A nanobody against a c-type cytochrome from Geobacteraceae

The binder covered a largely nonpolar patch of this Geobacteraceae c-type cytochrome, formed by two helices, the end of the chain and an adjoining loop. All structures and outcomes below were computed predictions, not experimental measurements. Residues were numbered sequentially along each chain, without an antibody numbering scheme.

Target: MTSGYWKRWAAAVSFVAAVSGCGAEKGEKVTKNLLARGGKLFSVHCVGCHPAGENRIYPQKSLHAVDLRANGITTADDIVAVIRNPGRGMKKFDKSTLPDADARAIAQYILATF

Starting nanobody: QVQLQESGGGLVQAGGSLRLSCAASGTIGEITLMGWYRQAPGKEREFVATISWLDIISYADSVKGRFTISRDNAKNTVYLQMNSLKPEDTAVYYCAVKPTVDGDLFRKRDYWGQGTQVTVSS

Here is the predicted structure of the unmutated complex.
Amino acid sequence: MTSGYWKRWAAAVSFVAAVSGCGAEKGEKVTKNLLARGGKLFSVHCVGCHPAGENRIYPQKSLHAVDLRANGITTADDIVAVIRNPGRGMKKFDKSTLPDADARAIAQYILATF
Amino acid sequence: QVQLQESGGGLVQAGGSLRLSCAASGTIGEITLMGWYRQAPGKEREFVATISWLDIISYADSVKGRFTISRDNAKNTVYLQMNSLKPEDTAVYYCAVKPTVDGDLFRKRDYWGQGTQVTVSS
């Protein structure tokens, strides 16, 4: 499984890519301000179940880099995908509750911190 | 190379207080997460408290309201103020820090202190 955003889907996603800054989002610069916003959102939405980056339900699915890698989660997009369609034991966050920009900020905070 | 120096442990009566310190020295990247873990005899090491580089704090349920974690960025030092100590808090307390490697925010390495004994008598 290579980087999913480049796969043969590129052609299919391209039919809408010219509409928005989709490519700009994937190249979005990770700044201190983005990470600070992600950290605040993490404390609001995530820390109750993920204190210290742990996982209260499934300890082997922690947010630490070693566990993320073991579960095939390596990019911010991978984390956003889990936020949108989590497995058992995690609340699903749709876009009305957690807009894409906020989900990405959380994802970058997770990757940078743990 | 990062070295951790823990201090502040010791023997205290139940209800008492201790303050642990952990100073990181050496060639240190930006520390993204730091905190305290503990291990009692015959038990697995457990999470006590962490603070992220953006001051997001977590506590184990067993210590909430009694322990307070803080940091001093200028000194690369993390502290644990332990109040209302109980005999079940008796353990070796380990400092852990997670600095970046090679200036890469997404490459981090864990370093652990040698541990400091905390003993709470009843």

In the starting model, which served as the first lead, CDR2 lay across target helix residues L35, A36, G39, S43 and Y109. CDR1 and CDR3 gathered around the target's last residues, L111 to F114. Binder F47, T50 and S58 met the loop around target A52, and salt bridges joined binder E30 to target K32 and binder D61 to target R56.

Design 1. S52K+I56V changed two CDR2 residues: the serine had hydrogen-bonded to target Y109, and the isoleucine had packed against target G39, S43 and Y109. The result was a large predicted loss. The model could not place the binder reliably. A long, positive lysine may have suited the serine's site poorly, though the replacements were not separated.

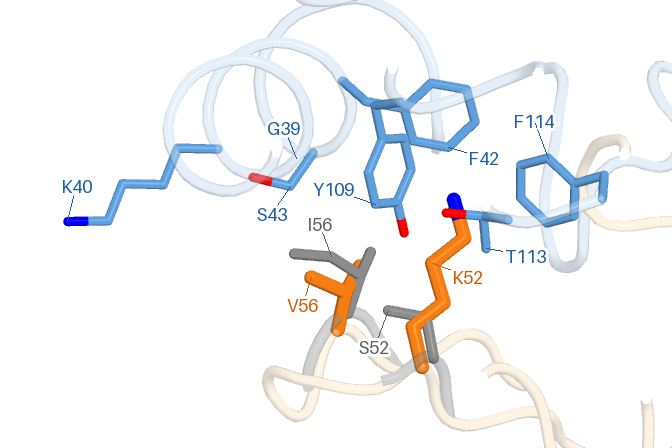
S52K+I56V near target G39, S43 and Y109, with old side chains in gray, new ones in orange and target residues in blue. Dashes in these pictures mark polar contacts in a single prediction; the text goes by what most predictions agree on, which may be fewer bonds.

Design 2. S52R+L105I replaced the same hydrogen-bonding serine and a CDR3 leucine that had only grazed target L35 and A112. Again the predicted loss was large, and no dependable binding arrangement emerged. Two failures with long cations at position 52 suggested that their size or charge was unwelcome beside target Y109.

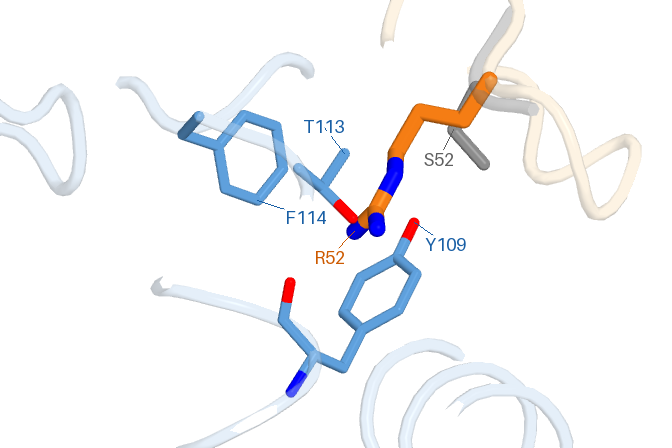
S52R with target Y109, T113 and F114.

Design 3. In T32Y+K108M, the CDR1 threonine had packed on target T113 and hydrogen-bonded to its backbone. The CDR3 lysine had bonded to the backbone of target L111 and lain along A112 to F114. A large predicted loss followed, leaving the binder's position uncertain. Methionine cannot supply lysine's hydrogen bond and tyrosine is much bulkier than threonine, so either could have disturbed the hold on the chain end.

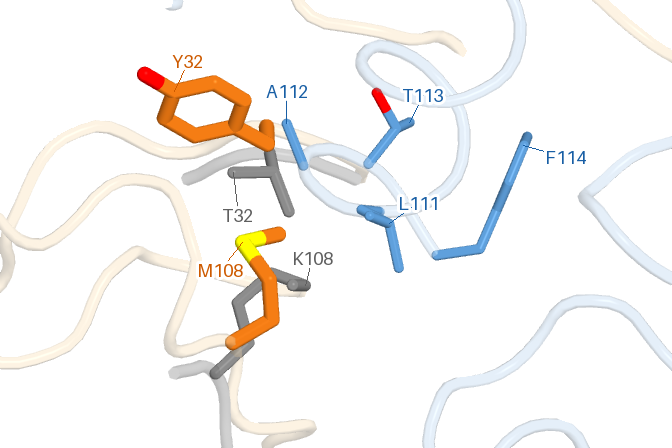
T32Y+K108M around target L111, A112, T113 and F114.

Design 4. I56W+L105M altered the isoleucine over target G39, S43 and Y109 and the leucine at the fringe of target L35 and A112. It gave a predicted loss. Tryptophan kept the old contacts and added target K40, while methionine packed against target V30, L35 and A112. The contacts did not explain the loss, but touching more of the target was evidently not enough.

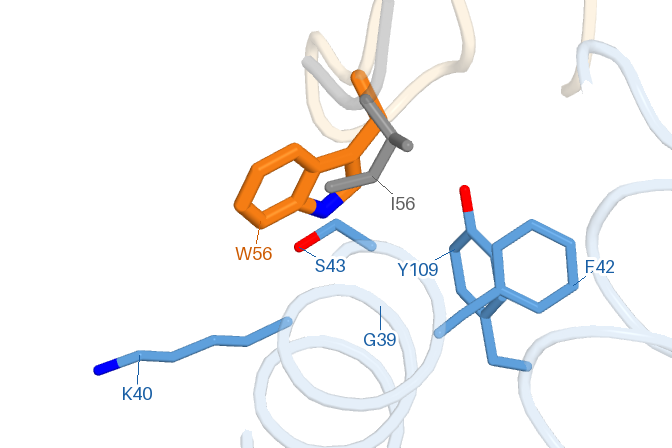
I56W beside target G39, K40, S43 and Y109.

Design 5. L33Q+K98I replaced a CDR1 and a CDR3 residue that had both rested on target F114. The predicted loss was large. The binder settled differently, with glutamine only brushing target L111 to F114 and isoleucine making no lasting contact. The phenyl ring had probably depended on nonpolar cover from the leucine, the lysine's long stem, or both.

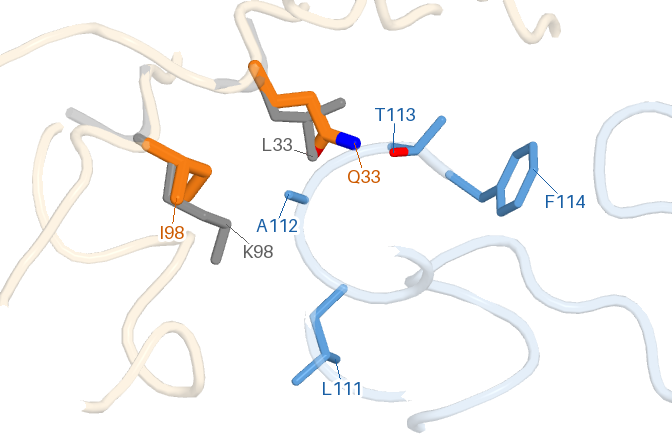
L33Q+K98I near target L111 to F114.

Design 6. T32V+S58N changed the threonine bonded to the backbone of target T113 and a CDR2 serine that had packed on target P51 and A52 and bonded to the A52 backbone. This was a predicted loss. Valine kept the packing but had no hydroxyl for the bond, and asparagine moved to target V47. Binder S52 also lost its bond to target Y109, binder I56 its contact with target S43, and binder D61 its salt bridge, suggesting a wider loosening.

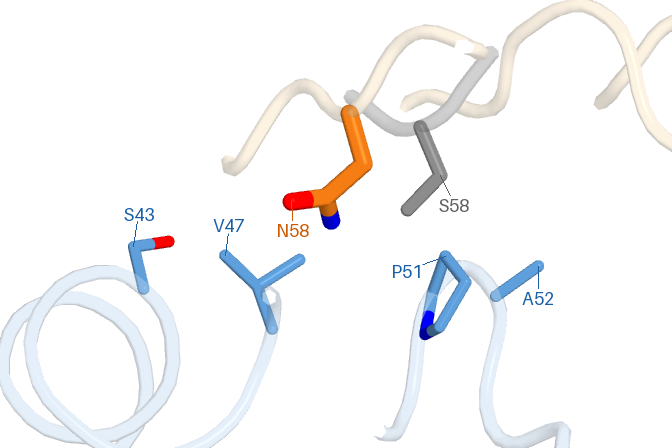
S58N with target S43, V47, P51 and A52.

Design 7. K98N+F106I acted on CDR3, where the lysine had lain on target F114 and the phenylalanine on target V30, L111 and A112. The pair produced a predicted loss. Asparagine found a hydrogen bond to the backbone of target T113, but isoleucine made only glancing contact with target A65 and L111. The new bond apparently did not repay the packing given up by two shorter side chains.

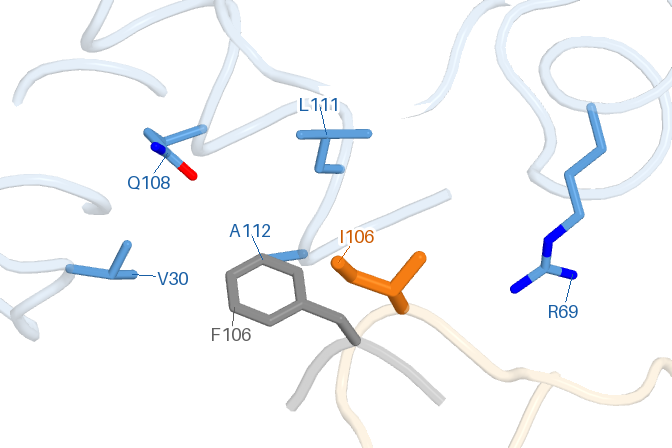
F106I near target V30, L111 and A112.

Design 8. T50S+S58D replaced a CDR2 threonine packed on target A52 and the serine bonded to that residue's backbone. The prediction was essentially unchanged, and the current lead stayed. S50 scarcely reached target A52, while D58 bonded to target S43 and packed on V47. Elsewhere, binder L33 reached target A52, and binder Y37 and K98 bonded to target E54 and H64, respectively. The D61 salt bridge and some packing by binder I56 and F106 disappeared, so the exchanges seemed to cancel.

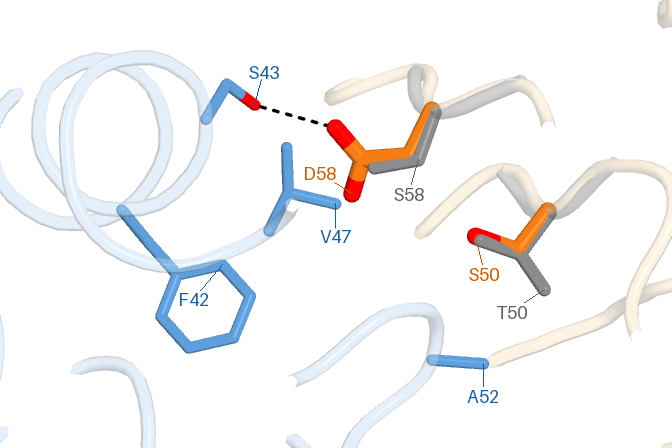
T50S+S58D with target S43, V47 and A52.

Design 9. L54R+S58T changed the CDR2 leucine lying on target L35, A36 and Y109, along with the serine at target P51 and A52. A large predicted loss resulted, with no trustworthy docking. Putting a charge on that nonpolar helix surface was a plausible cause, although threonine's extra methyl could also have crowded the loop.

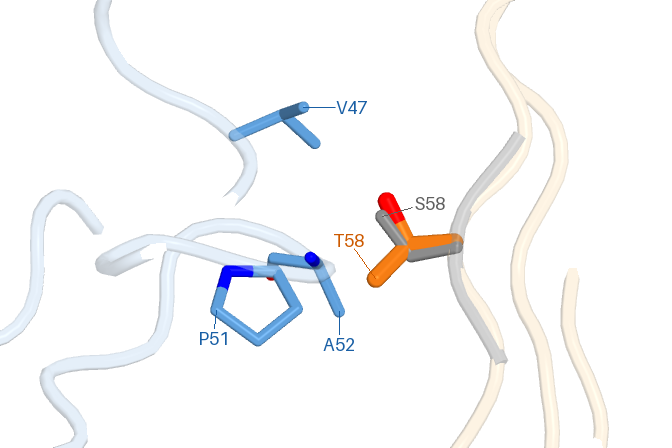
S58T near target V47, P51 and A52.

Design 10. S58R alone replaced the serine that had fitted against target P51 and A52. By itself it caused a large predicted loss, and the model found no convincing complex. Arginine was probably too long for the place where serine had reached the backbone, and its charge may have contributed.

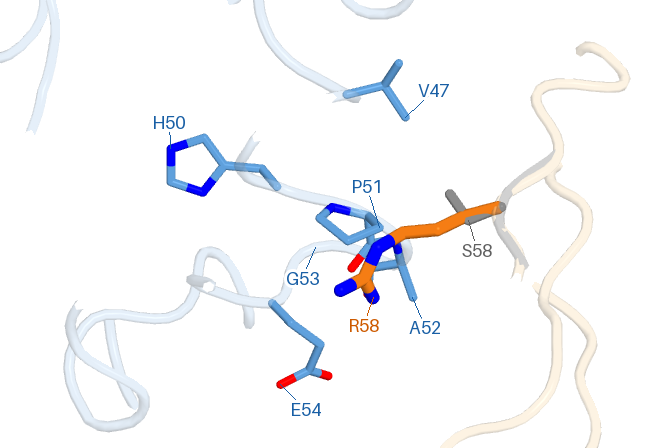
S58R beside target V47, P51, A52 and E54.

Design 11. S52D+L105I returned to the serine bonded to target Y109 and the leucine grazing target L35 and A112. It brought a predicted gain and became the current lead. Aspartate kept the Y109 bond and added packing on target T113. Isoleucine remained peripheral, and binder I56 lost contact with target S43. Design 2 differed only at position 52, so aspartate was clearly favored over arginine, perhaps because a short carboxylate readily accepts a tyrosine's hydrogen bond. The gain over the start could not be assigned to one replacement.

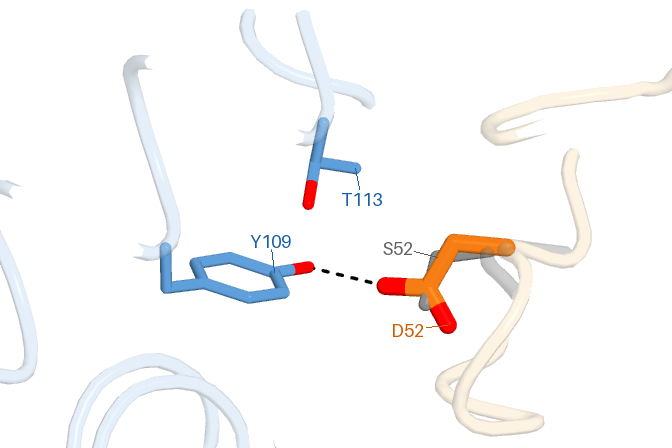
S52D with target Y109 and T113.

Design 12. W53M+S58Q was built on that lead, whose CDR2 tryptophan had packed on target L35 and A112 and bonded to T113, and whose S58 still held target P51 and A52. The outcome was a predicted loss. Methionine barely reached L35 and A112, and glutamine shifted to target V47. Losing a broad ring and two hydrogen bonds probably cost more than that contact returned.

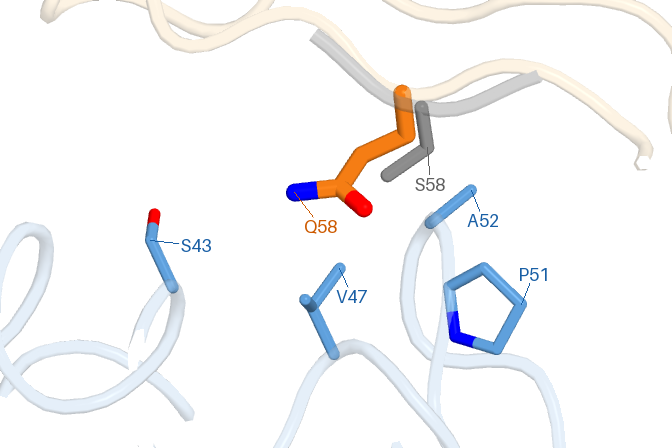
S58Q near target S43, V47, P51 and A52.

Design 13. T32I singly replaced the threonine that had packed on target T113 and bonded to its backbone. A predicted loss ensued. Isoleucine retained the packing without the bond, and binder K98 came off target F114. As with valine in design 6, a branched nonpolar side chain fell short, pointing to the value of threonine's hydroxyl.

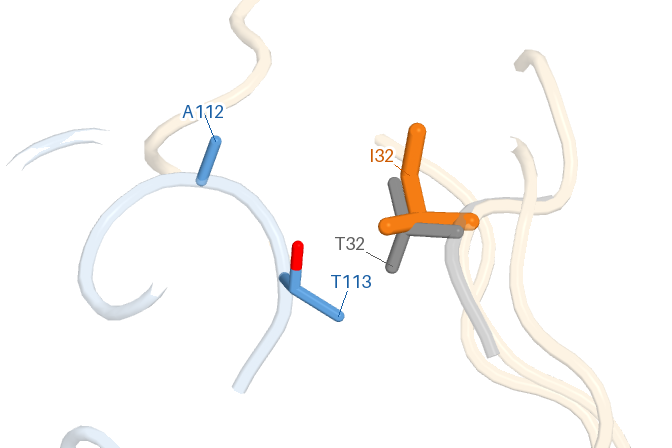
T32I beside target A112 and T113.

Design 14. L54P+K98L changed the leucine then on target A36 and Y109 and the lysine on target F114. The model returned a large predicted loss and could not settle on a placement. Proline may have distorted CDR2, while leucine lacked lysine's reach and charge; their shares remained unknown.

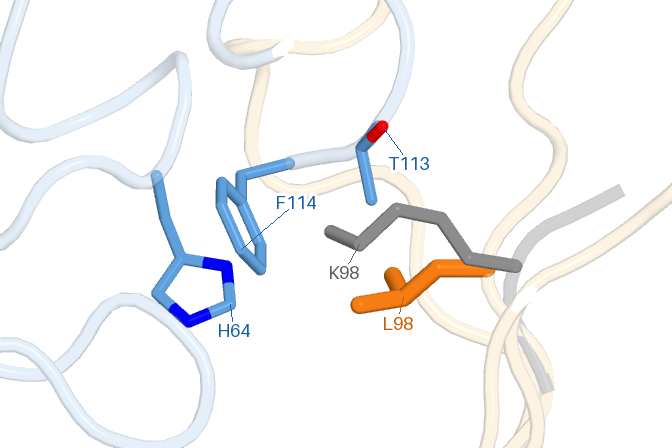
K98L near target H64, T113 and F114.

Design 15. I28M+I56V replaced a CDR1 isoleucine with no persistent target contact and the isoleucine on target G39 and Y109. A predicted gain made this the current lead, retaining S52D+L105I. Methionine also stayed off the target, valine kept both contacts, and binder L54 regained target L35. A smaller residue at 56 may have let CDR2 settle, but an indirect effect of M28 was possible. Valine's presence here also made lysine the likelier problem in design 1.

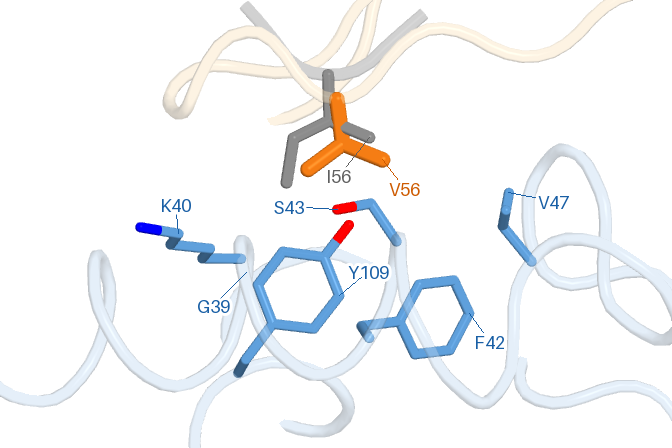
I56V with target G39, S43 and Y109.

Design 16. D52E+I105P changed the aspartate bonded to target Y109 and packed on Y109 and T113, plus the isoleucine skimming target V30, L35 and A112. It registered a predicted loss. Glutamate kept those contacts and added target F114, while proline touched target W9. Binder V56 traded target Y109 for S43, binder L54 left target A36, and the E30 salt bridge broke. Either the longer acid or a stiffened CDR3 could have shifted the binder.

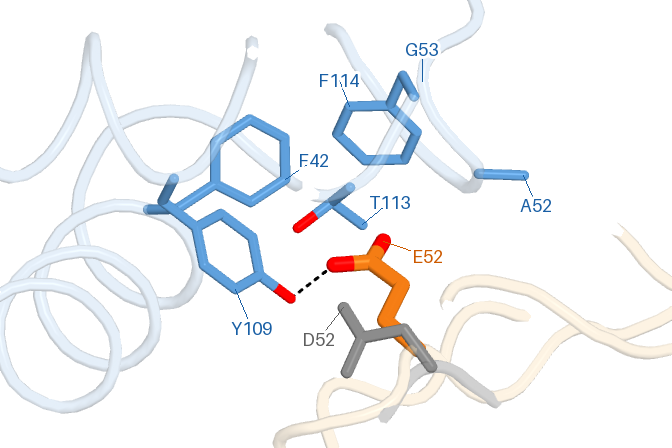
D52E near target Y109, T113 and F114.

Design 17. L54F enlarged the leucine resting on target L35, A36 and Y109. This single replacement gave a predicted gain and became the current lead. Phenylalanine kept all three contacts and reached target K32, as binder W53 now did too, although binder V56 left target Y109. The broader ring probably covered the helix surface and the lysine's nonpolar stem more fully.

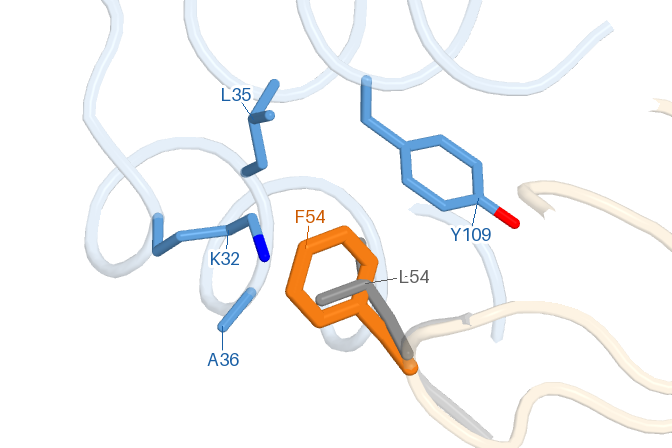
L54F against target K32, L35, A36 and Y109.

Design 17 was the best overall, carrying I28M+S52D+L54F+I56V+L105I. It showed a large predicted gain over the start and a confidently modelled interface.

Final nanobody: QVQLQESGGGLVQAGGSLRLSCAASGTMGEITLMGWYRQAPGKEREFVATIDWFDVISYADSVKGRFTISRDNAKNTVYLQMNSLKPEDTAVYYCAVKPTVDGDIFRKRDYWGQGTQVTVSS

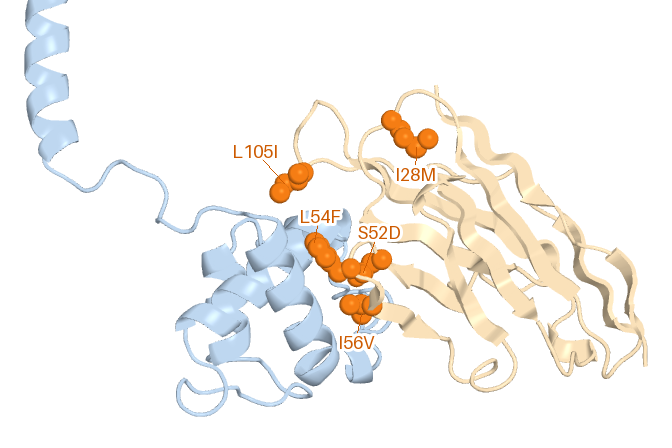
The final complex, with the target in pale blue, the binder in pale orange and side chains that differ from the start as orange spheres.

For this target, the predictions favored aromatic cover of its K32, L35 and A36 by binder W53 and F54, with a short acceptor, binder D52, at target Y109. Compact side chains suited positions 56 and 58: valine over target G39 and serine against target P51 and A52, although aspartate at 58 was tolerated alongside T50S.

At the target's chain end, the favored designs kept backbone hydrogen bonds from binder T32 and K108, and packing from binder L33, K98 and F106. Only T32 among these was tested alone. The salt bridges from binder E30 and D61 were present in the final model but were never tested directly.

The predictions argued against long positive side chains at binder position 52, arginine at 58 and loss of the hydroxyl at 32. Less certainly, because those replacements came in pairs, they disfavored arginine or proline at 54, tryptophan at 56 and proline at 105.